# Designing a minibinder against an Hsp20 family protein

The target was an Hsp20 family protein from Candidatus Lokiarchaeota archaeon.

Target sequence: MTESIKSEEKPSVEKVEENKPRKRVFTPEFCSYTNEEGNGYLMEIELPGVDKDDILLKMNDENIFITGETDVIRYIGSYALCCPIEPKEARAIYKNGLLKIQAPFKEIELNTIDINVE

Starting binder sequence: PPKGMEITVDEVIIKYNPKTGSYIITIYLRVIYKGILIPVIIIIRIDKNGNYDYQMEFFSKDPRALKVAREVRDYFRDVIKSGDISQYIYNQ

In silico complex, binder last:
């Protein structure tokens, strides 16, 4: 168990984050599952206590970026996905502190070239 | 692990960054539970001060798998938070 040395009154004397509010930073739990059809992800990110309007969610083919905050906690997460997705088809719903994201896998390219064997 | 949950560790990769003093631990597992095989990837990141975060990925095309995978997730969440995950990291 690690004890914090943070000041209760003045964040400016904290050793963490000079010149900044003293919110603690956590990376949310992220879980992904293959969806029932087997063609995409169902992903879940835990953001307890965050107001929906304070969530920033960004995605590309292989990565998810999330921020959110409460009065005392700042959530920052960056997650690499095993299988690429099509982010333009992603859908996200936030309810009861849980962000659920569905996204289909990106279509596999079948372009091939001959490889010289030495 | 819960009765009937069979866990096999396939590979553990530990990467250390000497500039930051941090570790990234990737654990590849297969879990058989309630008749369903679920491949799992757990990634744990540990900073120089011992603070950590994690993510988990569960893979199965079985339509019954989602509920079972969440039970497997609950087990590993508890194991990570208790520190008992070390049994799956070392001595493999």
């Amino acid at each position: 168990m690690t004890e914090s040395i943070k000041s209760e009154e003045k964040p400016s004397v904290e050793k963490v984050e000079e010149n900044k509010p003293r919110k603690r930073v956590f990376t949310p739990e992220f879980c992904s599952y293959t969806n029932e059809e087997g063609n995409g992800y169902l992903m879940e990110i835990e953001l307890p206590g965050v107001d929906k309007d304070d969530i920033l969610l960004k995605m590309n083919d292989e990565n998810i970026f999330i921020t959110g905050e409460t009065d005392v906690i700042r959530y920052i997460g960056s997650y690499a996905l095993c299988c690429p997705i099509e982010p333009k088809e992603a859908r996200a719903i936030y309810k009861n502190g849980l962000l659920k994201i569905q996204a289909p896998f990106k279509e596999i390219e079948l372009n091939t070239i001959d490889i010289n064997v030495e | 692990p819960p009765k009937g949950m069979e866990i096999t560790v396939d590979e553990v990769i530990i990467k250390y960054n000497p500039k930051t003093g941090s570790y990234i631990i990737t654990i590849y597992l297969r879990v058989i539970y309630k008749g369903i095989l679920i491949p799992v990837i757990i990634i744990i990141r540990i900073d120089k001060n011992g603070n950590y975060d994690y993510q988990m990925e569960f893979f199965s095309k079985d339509p019954r798998a989602l509920k079972v995978a969440r039970e497997v997730r609950d087990y590993f969440r508890d194991v990570i938070k208790s520190g008992d995950i070390s049994q799956y990291i070392y001595n493999q």

Every structure and binding effect described here was computed, not measured.

## Step 1: R45Y/P63E/R73L

The predicted effect of R45Y/P63E/R73L on binding was strongly negative, so the starting design remained the baseline. On the binder's helix, Arg73 had packed against target Cys31, hydrogen-bonded to target Tyr33 and formed a salt bridge with target Glu44, while binder Arg45 and Pro63 had only grazed the target. Leucine can make neither polar interaction, a plausible cause, but three residues changed together and the variant could not be placed reliably.

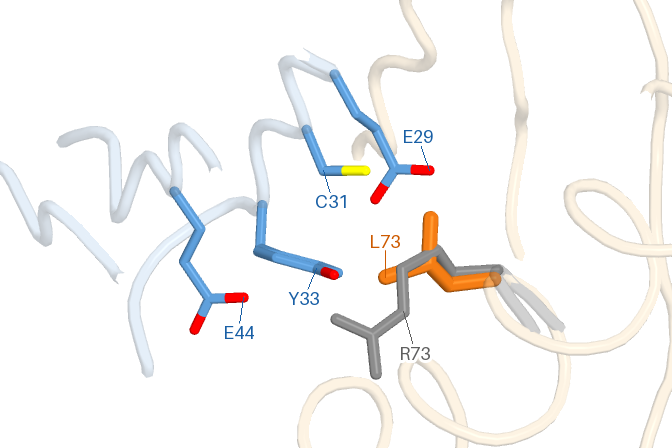
R73L laid onto the earlier pose, with the old side chain in gray, the new one in orange and target Glu29, Cys31, Tyr33 and Glu44 in blue. These views use one predicted model apiece and draw its polar contacts as dashes; the discussion ignores those that don't recur across predictions.

## Step 2: E57L

With E57L, the binder was predicted to bind less readily, and the replacement was dropped. Glu57, on the binder's fourth strand, had lightly touched target Ser32, Tyr41, Ala80 and Cys82. Leucine packed against target Phe30 instead. That hydrophobic contact apparently did not make up for removing a carboxylate from the vicinity of two hydroxyl groups.

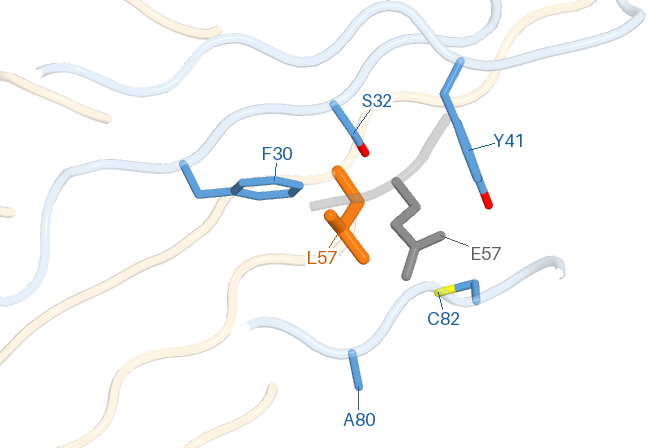
E57L with target Phe30, Ser32, Tyr41, Ala80 and Cys82.

## Step 3: E57T/R70E/R73L

The computed verdict on E57T/R70E/R73L was highly detrimental, and the baseline stood. Binder Arg70 and Arg73 had both contacted target Tyr33 and paired with target Glu44. The variant removed both positive charges, put an acid where it might repel that glutamate, and shortened the binder's strand residue 57. No dependable complex emerged to separate these effects.

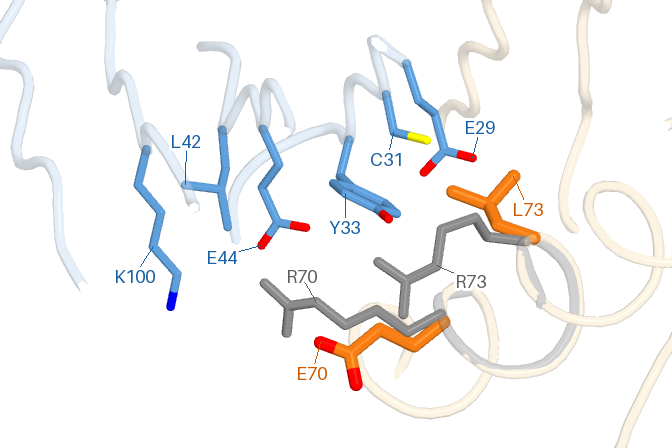
R73L and R70E laid onto the earlier pose, with target Tyr33, Glu44 and Lys100 among the residues drawn.

## Step 4: R70E/R73V

Computed against the baseline, R70E/R73V came out strongly negative for binding and was discarded. The two helix replacements were enough to leave the binding mode uncertain, even with binder Glu57 intact. Neither glutamate nor valine can form a salt bridge with target Glu44, which suggested that this face of the helix needed positive charge.

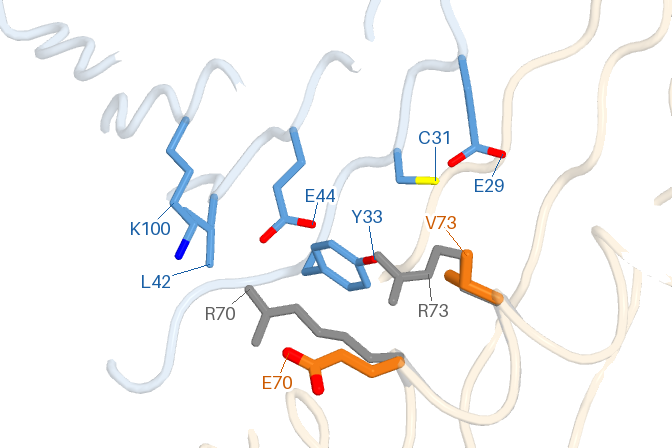
R73V and R70E laid onto the earlier pose, near target Cys31, Tyr33, Glu44 and Lys100.

## Step 5: E57D/F58V

E57D/F58V rendered the binder far less potent in the prediction and was not kept. Binder Phe58 had paired its backbone with target Ser32 and Thr34 and rested its ring against target Cys31 and Tyr33. Valine can still pair as a strand but covers less surface, and aspartate has a shorter reach than glutamate. Either could have mattered, as the variant had no trustworthy placement to inspect.

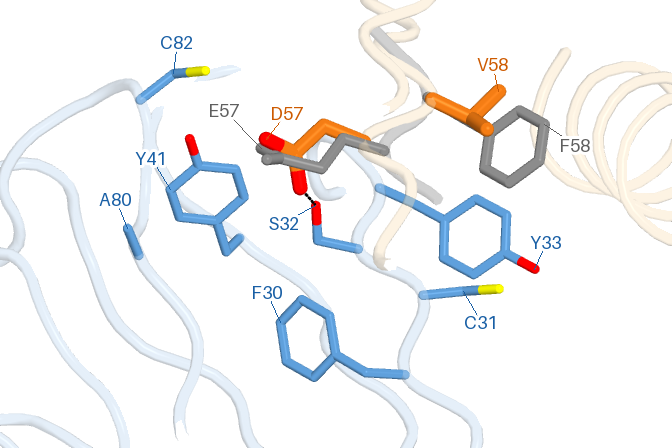
F58V and E57D with target Cys31, Ser32, Tyr33 and Tyr41.

## Step 6: A69F/K81R

For A69F/K81R, binding was expected to be stronger than the baseline's, and both helix replacements were carried forward. Binder Phe69 kept alanine's contact with target Tyr33 while offering a much larger, aromatic surface. Binder Arg81 formed a salt bridge with target Glu29, where lysine had made no lasting contact.

Elsewhere, binder Glu57 gained a hydrogen bond to target Ser32, binder Leu66 shifted from target Tyr33 and Leu42 to target Glu36, and binder Arg70 stopped packing against target Tyr33. The ring and the new charge pair were both plausible contributors, but neither was tested alone.

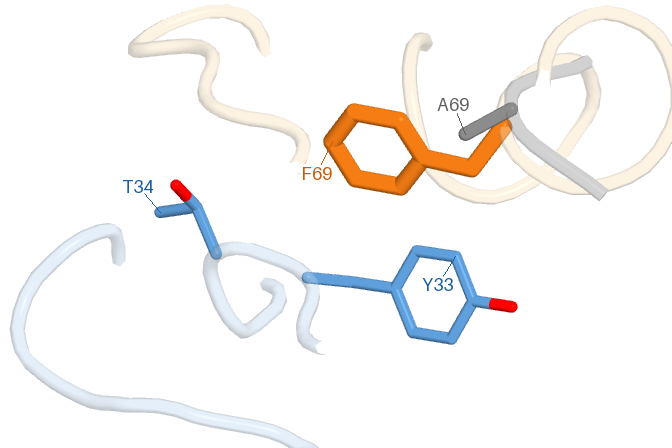
A69F with target Tyr33 and Thr34.

## Step 7: M5E/T8I/Y23R

The modelled effect of M5E/T8I/Y23R on binding was positive, and this variant became the baseline. The positions lay in a binder loop, the first strand and the second strand, respectively. None held a contact with the target before or after, so the interface did not explain the gain.

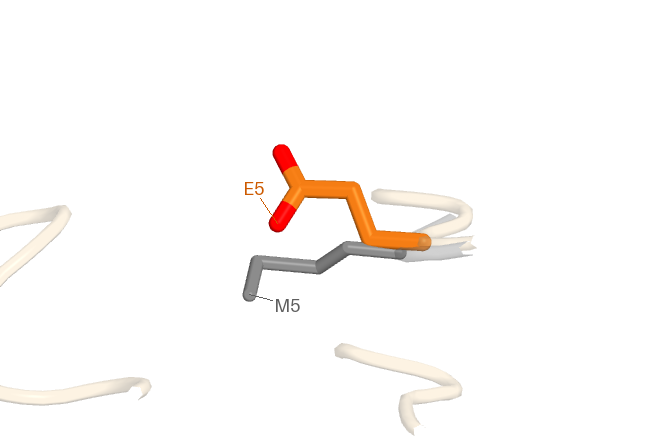
M5E, with no target residue close enough to draw.

## Step 8: R64K

With R64K, the binder was predicted to bind about as before, and the baseline kept its arginine. This helix position made no persistent contact with the target in either form. Exchanging one positive side chain for another there probably changed little.

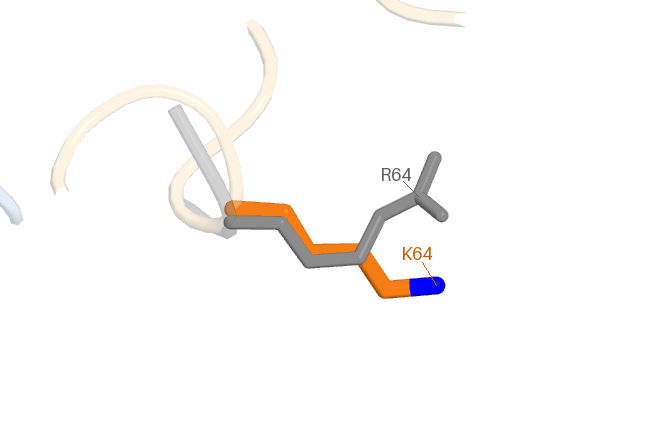
R64K, with no target residue near enough to show.

## Step 9: R73W

The predicted verdict on R73W was severely detrimental, and the baseline was unchanged. This single replacement left the binder without a credible position on the target. Tryptophan offers ample packing surface but cannot reproduce the salt bridge from binder Arg73 to target Glu44, and its rigid ring may fit poorly beside target Cys31 and Tyr33. A need for arginine's charge and shape would also fit the earlier leucine and valine variants.

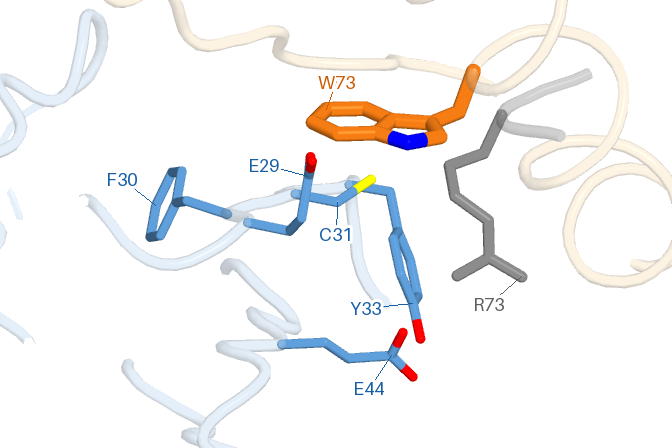
R73W with target Glu29, Phe30, Cys31, Tyr33 and Glu44.

## Step 10: F69I/R73Y

Against the baseline, the computed outcome of F69I/R73Y was strongly negative, and the pair was rejected. Binder Phe69 had packed against target Tyr33 and Thr34, and isoleucine removed its ring. Tyrosine at binder position 73 could donate a hydrogen bond but offered target Glu44 no charge. The complex was unresolved, and step 9 suggested that losing the arginine might have sufficed.

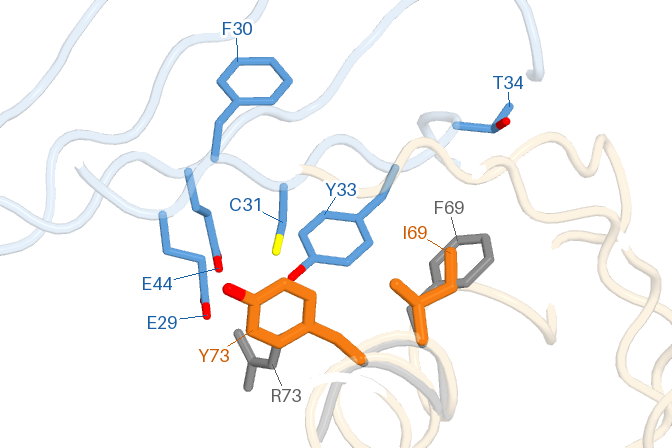
R73Y and F69I laid onto the earlier pose, with target Cys31, Tyr33, Thr34 and Glu44.

## Step 11: E57L

On the current baseline, E57L rendered the binder much less potent in the model and was dropped. Binder Glu57 by now hydrogen-bonded to target Ser32, Tyr41 and the backbone of Cys82, whereas leucine only brushed target Ser32. Binder Ile41 and Phe59 also lost their packing against target Cys82, and binder Gln55 lost its hydrogen bond to the backbone of target Ala80. The penalty exceeded that of step 2, probably because there was now a polar network to break.

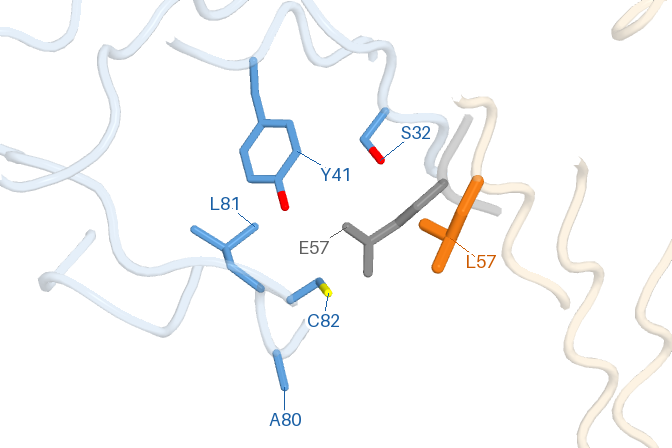
E57L with target Ser32, Tyr41, Ala80, Leu81 and Cys82.

## Step 12: P39R

For P39R, binding was expected to be stronger than the baseline's, and the replacement was adopted. Neither residue at this position on the binder's third strand steadily touched the target. However, binder Phe59 gained packing against target Cys83, and binder Arg70 no longer sat near the like charge of target Lys100. Proline fits strands poorly, so its removal may have let the sheet settle more favorably.

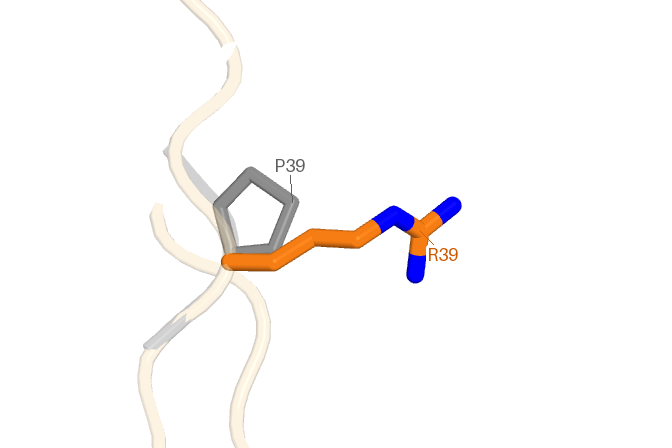
P39R, with no target residue within drawing distance.

## Step 13: S60E

The predicted effect of S60E on binding was strongly negative, so serine stayed. This loop residue, just past the binder's fourth strand, kept its backbone hydrogen bond to target Thr34. Binder Asp53 gained a hydrogen bond to target Thr27, but binder Glu57 lost its bond to target Ser32, and binder Arg70 again approached target Lys100. A larger, acidic side chain may have disturbed the strand's end, though these shifts only partly explained so large a loss.

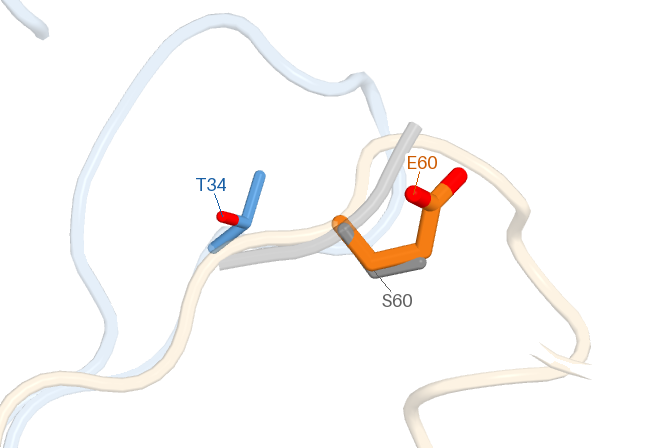
S60E beside target Thr34, with the old binder laid onto the new pose.

## Step 14: E57G/F58P/R73P

With E57G/F58P/R73P, the binder was predicted to bind far less readily, and the baseline was retained. No reliable arrangement of the two chains was found. Glycine removed the hydrogen-bonding side chain of binder Glu57, and proline at binder position 58 lacked the amide hydrogen used in strand pairing. The other proline removed a salt bridge to target Glu44 and probably strained the helix. Any of these could have contributed.

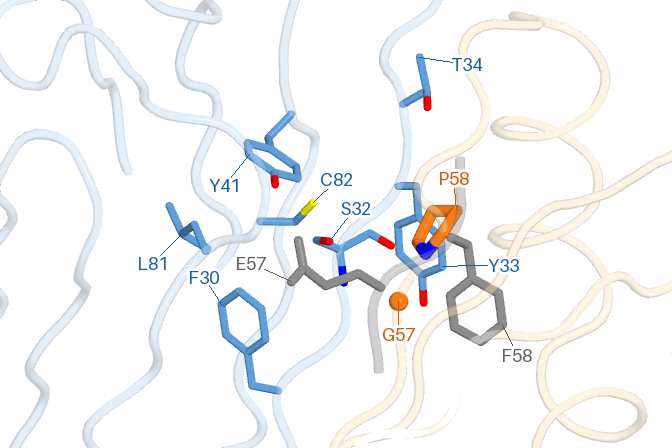
E57G and F58P laid onto the earlier pose, with target Ser32, Tyr33, Thr34 and Tyr41.

## Step 15: V9T/F59R/F69A

The computed verdict on V9T/F59R/F69A was detrimental, and none of it was kept. Binder Phe59 had packed against target Tyr41, Cys82 and Cys83, while arginine only skimmed target Thr34 and Cys82. Binder Ala69 still touched target Tyr33 but not Thr34, and binder position 9 stayed out of contact.

Binder Ile41 lost its contact with target Cys82, and binder Glu57 lost its bonds to target Ser32 and Cys82. New packing by binder Phe58 and Leu66 evidently did not compensate. Losing either aromatic ring could have explained the decline.

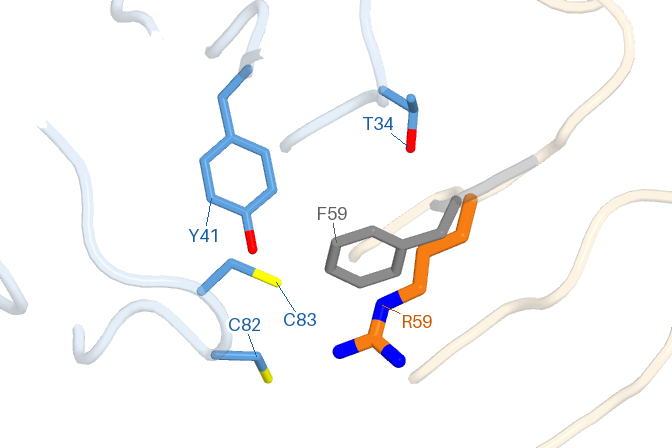
F59R with target Thr34, Tyr41, Cys82 and Cys83.

## Step 16: M56T/E57F/L66R

M56T/E57F/L66R left the binder far less potent by prediction and was set aside. Binder Thr56 preserved the backbone pairing with target Phe30 and Ser32 but lost methionine's packing against target Cys31. Binder Phe57 traded glutamate's hydrogen bonds for packing against target Phe30, Ser32, Tyr41, Leu81 and Cys82, while binder Phe59 lost its hold on target Cys82 and Cys83. Binder Arg66 added a salt bridge to target Glu36. The new contacts seemed a poor exchange for the old, consistent with the leucine results at position 57.

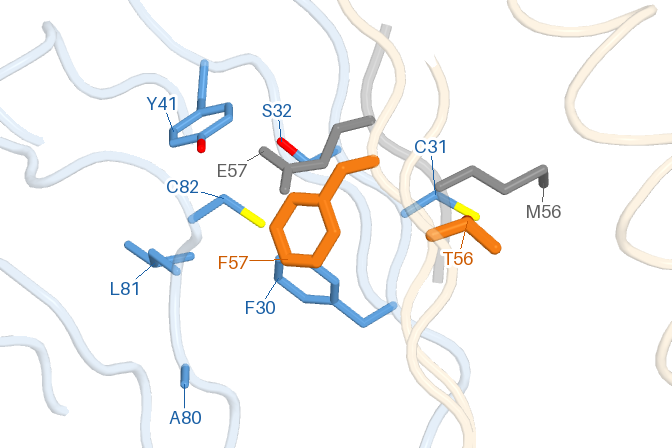
E57F and M56T with target Phe30, Cys31, Ser32, Tyr41 and Cys82.

## Step 17: R45K/F58R

Computed against the baseline, R45K/F58R was strongly negative for binding and was discarded. Binder Arg45 had only grazed target Ser78 and Tyr79, and lysine kept its charge. The likelier cause was swapping binder Phe58, which lay against target Tyr33, for a flexible, charged residue. That replacement was not isolated, however, and the variant's placement was too uncertain to interpret.

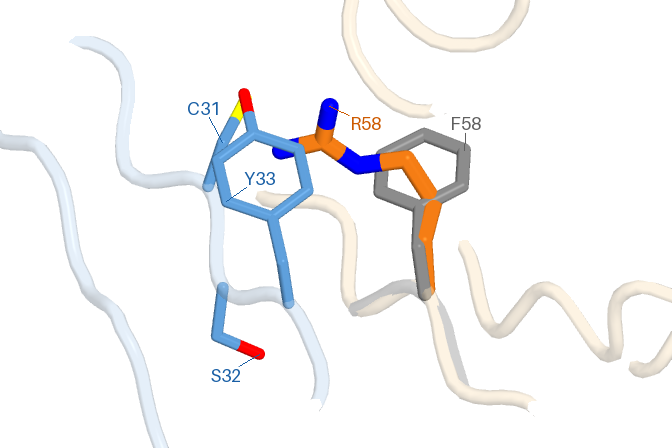
F58R laid onto the earlier pose, with target Cys31, Ser32 and Tyr33.

## Step 18: D53E/R77Y

For D53E/R77Y, binding was expected to be much weaker than the baseline's, and the pair was not adopted. Binder Glu53 kept the packing against target Thr27 and added a hydrogen bond to it. On the helix, binder Arg77 had formed salt bridges with target Glu29 and Glu46; tyrosine instead hydrogen-bonded to target Glu29 and packed against it and target Cys31. Binder Phe59 also lost contact with target Cys82, and binder Arg70 neared target Lys100. Lost charge pairing seemed the most likely cause.

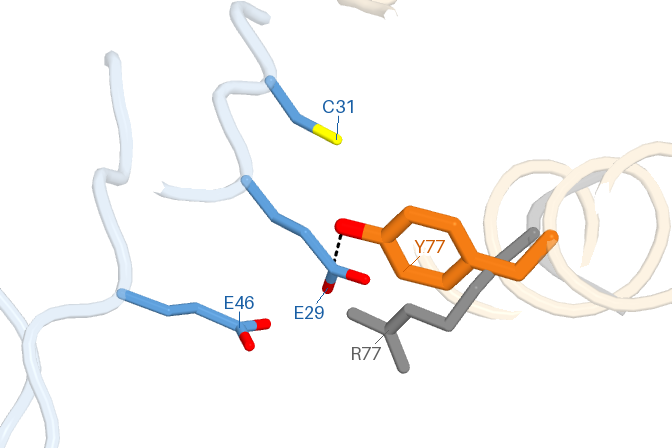
R77Y with target Glu29, Cys31 and Glu46.

## Step 19: Q55F/L66R/R81N

The modelled effect of Q55F/L66R/R81N on binding was strongly negative, and the baseline held. Binder Gln55 had packed against target Phe30 and Tyr79 and hydrogen-bonded to the backbone of target Ala80, a bond that a phenyl ring cannot make. Asparagine removed the charge that paired binder Arg81 with target Glu29, while binder Leu66, beside target Glu36, became charged. With no convincing complex, the loss could not be assigned to one replacement.

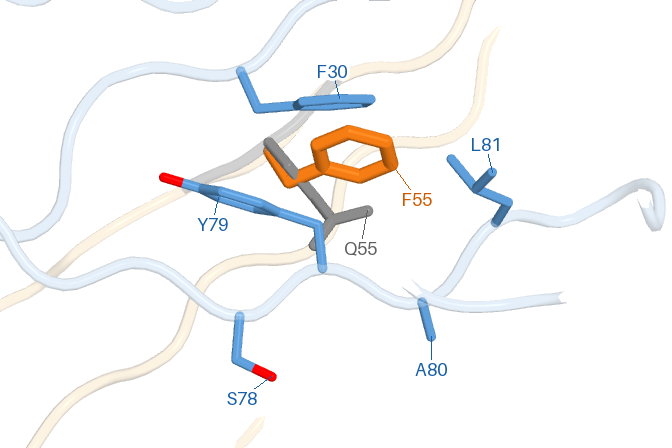
Q55F laid onto the earlier pose, with target Phe30, Ser78, Tyr79, Ala80 and Leu81.

## The final design

The best design was the one from step 12, carrying M5E/T8I/Y23R/P39R/A69F/K81R. It was predicted to bind far better than the start, with a confidently modelled interface.

Final binder sequence: PPKGEEIIVDEVIIKYNPKTGSRIITIYLRVIYKGILIRVIIIIRIDKNGNYDYQMEFFSKDPRALKVFREVRDYFRDVIRSGDISQYIYNQ

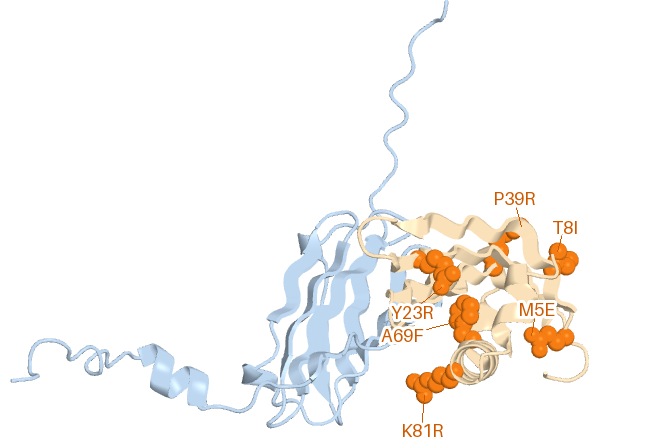
The final complex, with the target in pale blue, the binder in pale orange and the side chains that differ from the start as orange spheres.

## What this target wants from a binder

The predictions favored a binder strand that paired its backbone, at Met56, Phe58 and the adjoining Ser60, with target Phe30, Ser32 and Thr34. Along that strand, they favored glutamate at 57 for hydrogen bonds to target Ser32, Tyr41 and Cys82, and serine over glutamate at 60. Combined replacements suggested keeping binder Gln55 near target Ala80, binder Met56 against target Cys31, binder Phe58 against target Tyr33, and binder Phe59 against target Tyr41, Cys82 and Cys83.

On the helix, the predictions favored binder Arg70, Arg73, Arg77 and Arg81 facing target Glu44, Glu46 and Glu29, with the clearest evidence for Arg73. Binder Phe69, beside target Tyr33, was favored together with Arg81. Positions out of contact also mattered, as P39R showed.

The changes to avoid, by these predictions, were neutralizing or reversing those helix charges, removing the strand's aromatic rings, and trading the hydrogen bonds of binder Glu57 for hydrophobic bulk, even when it touched more of the target.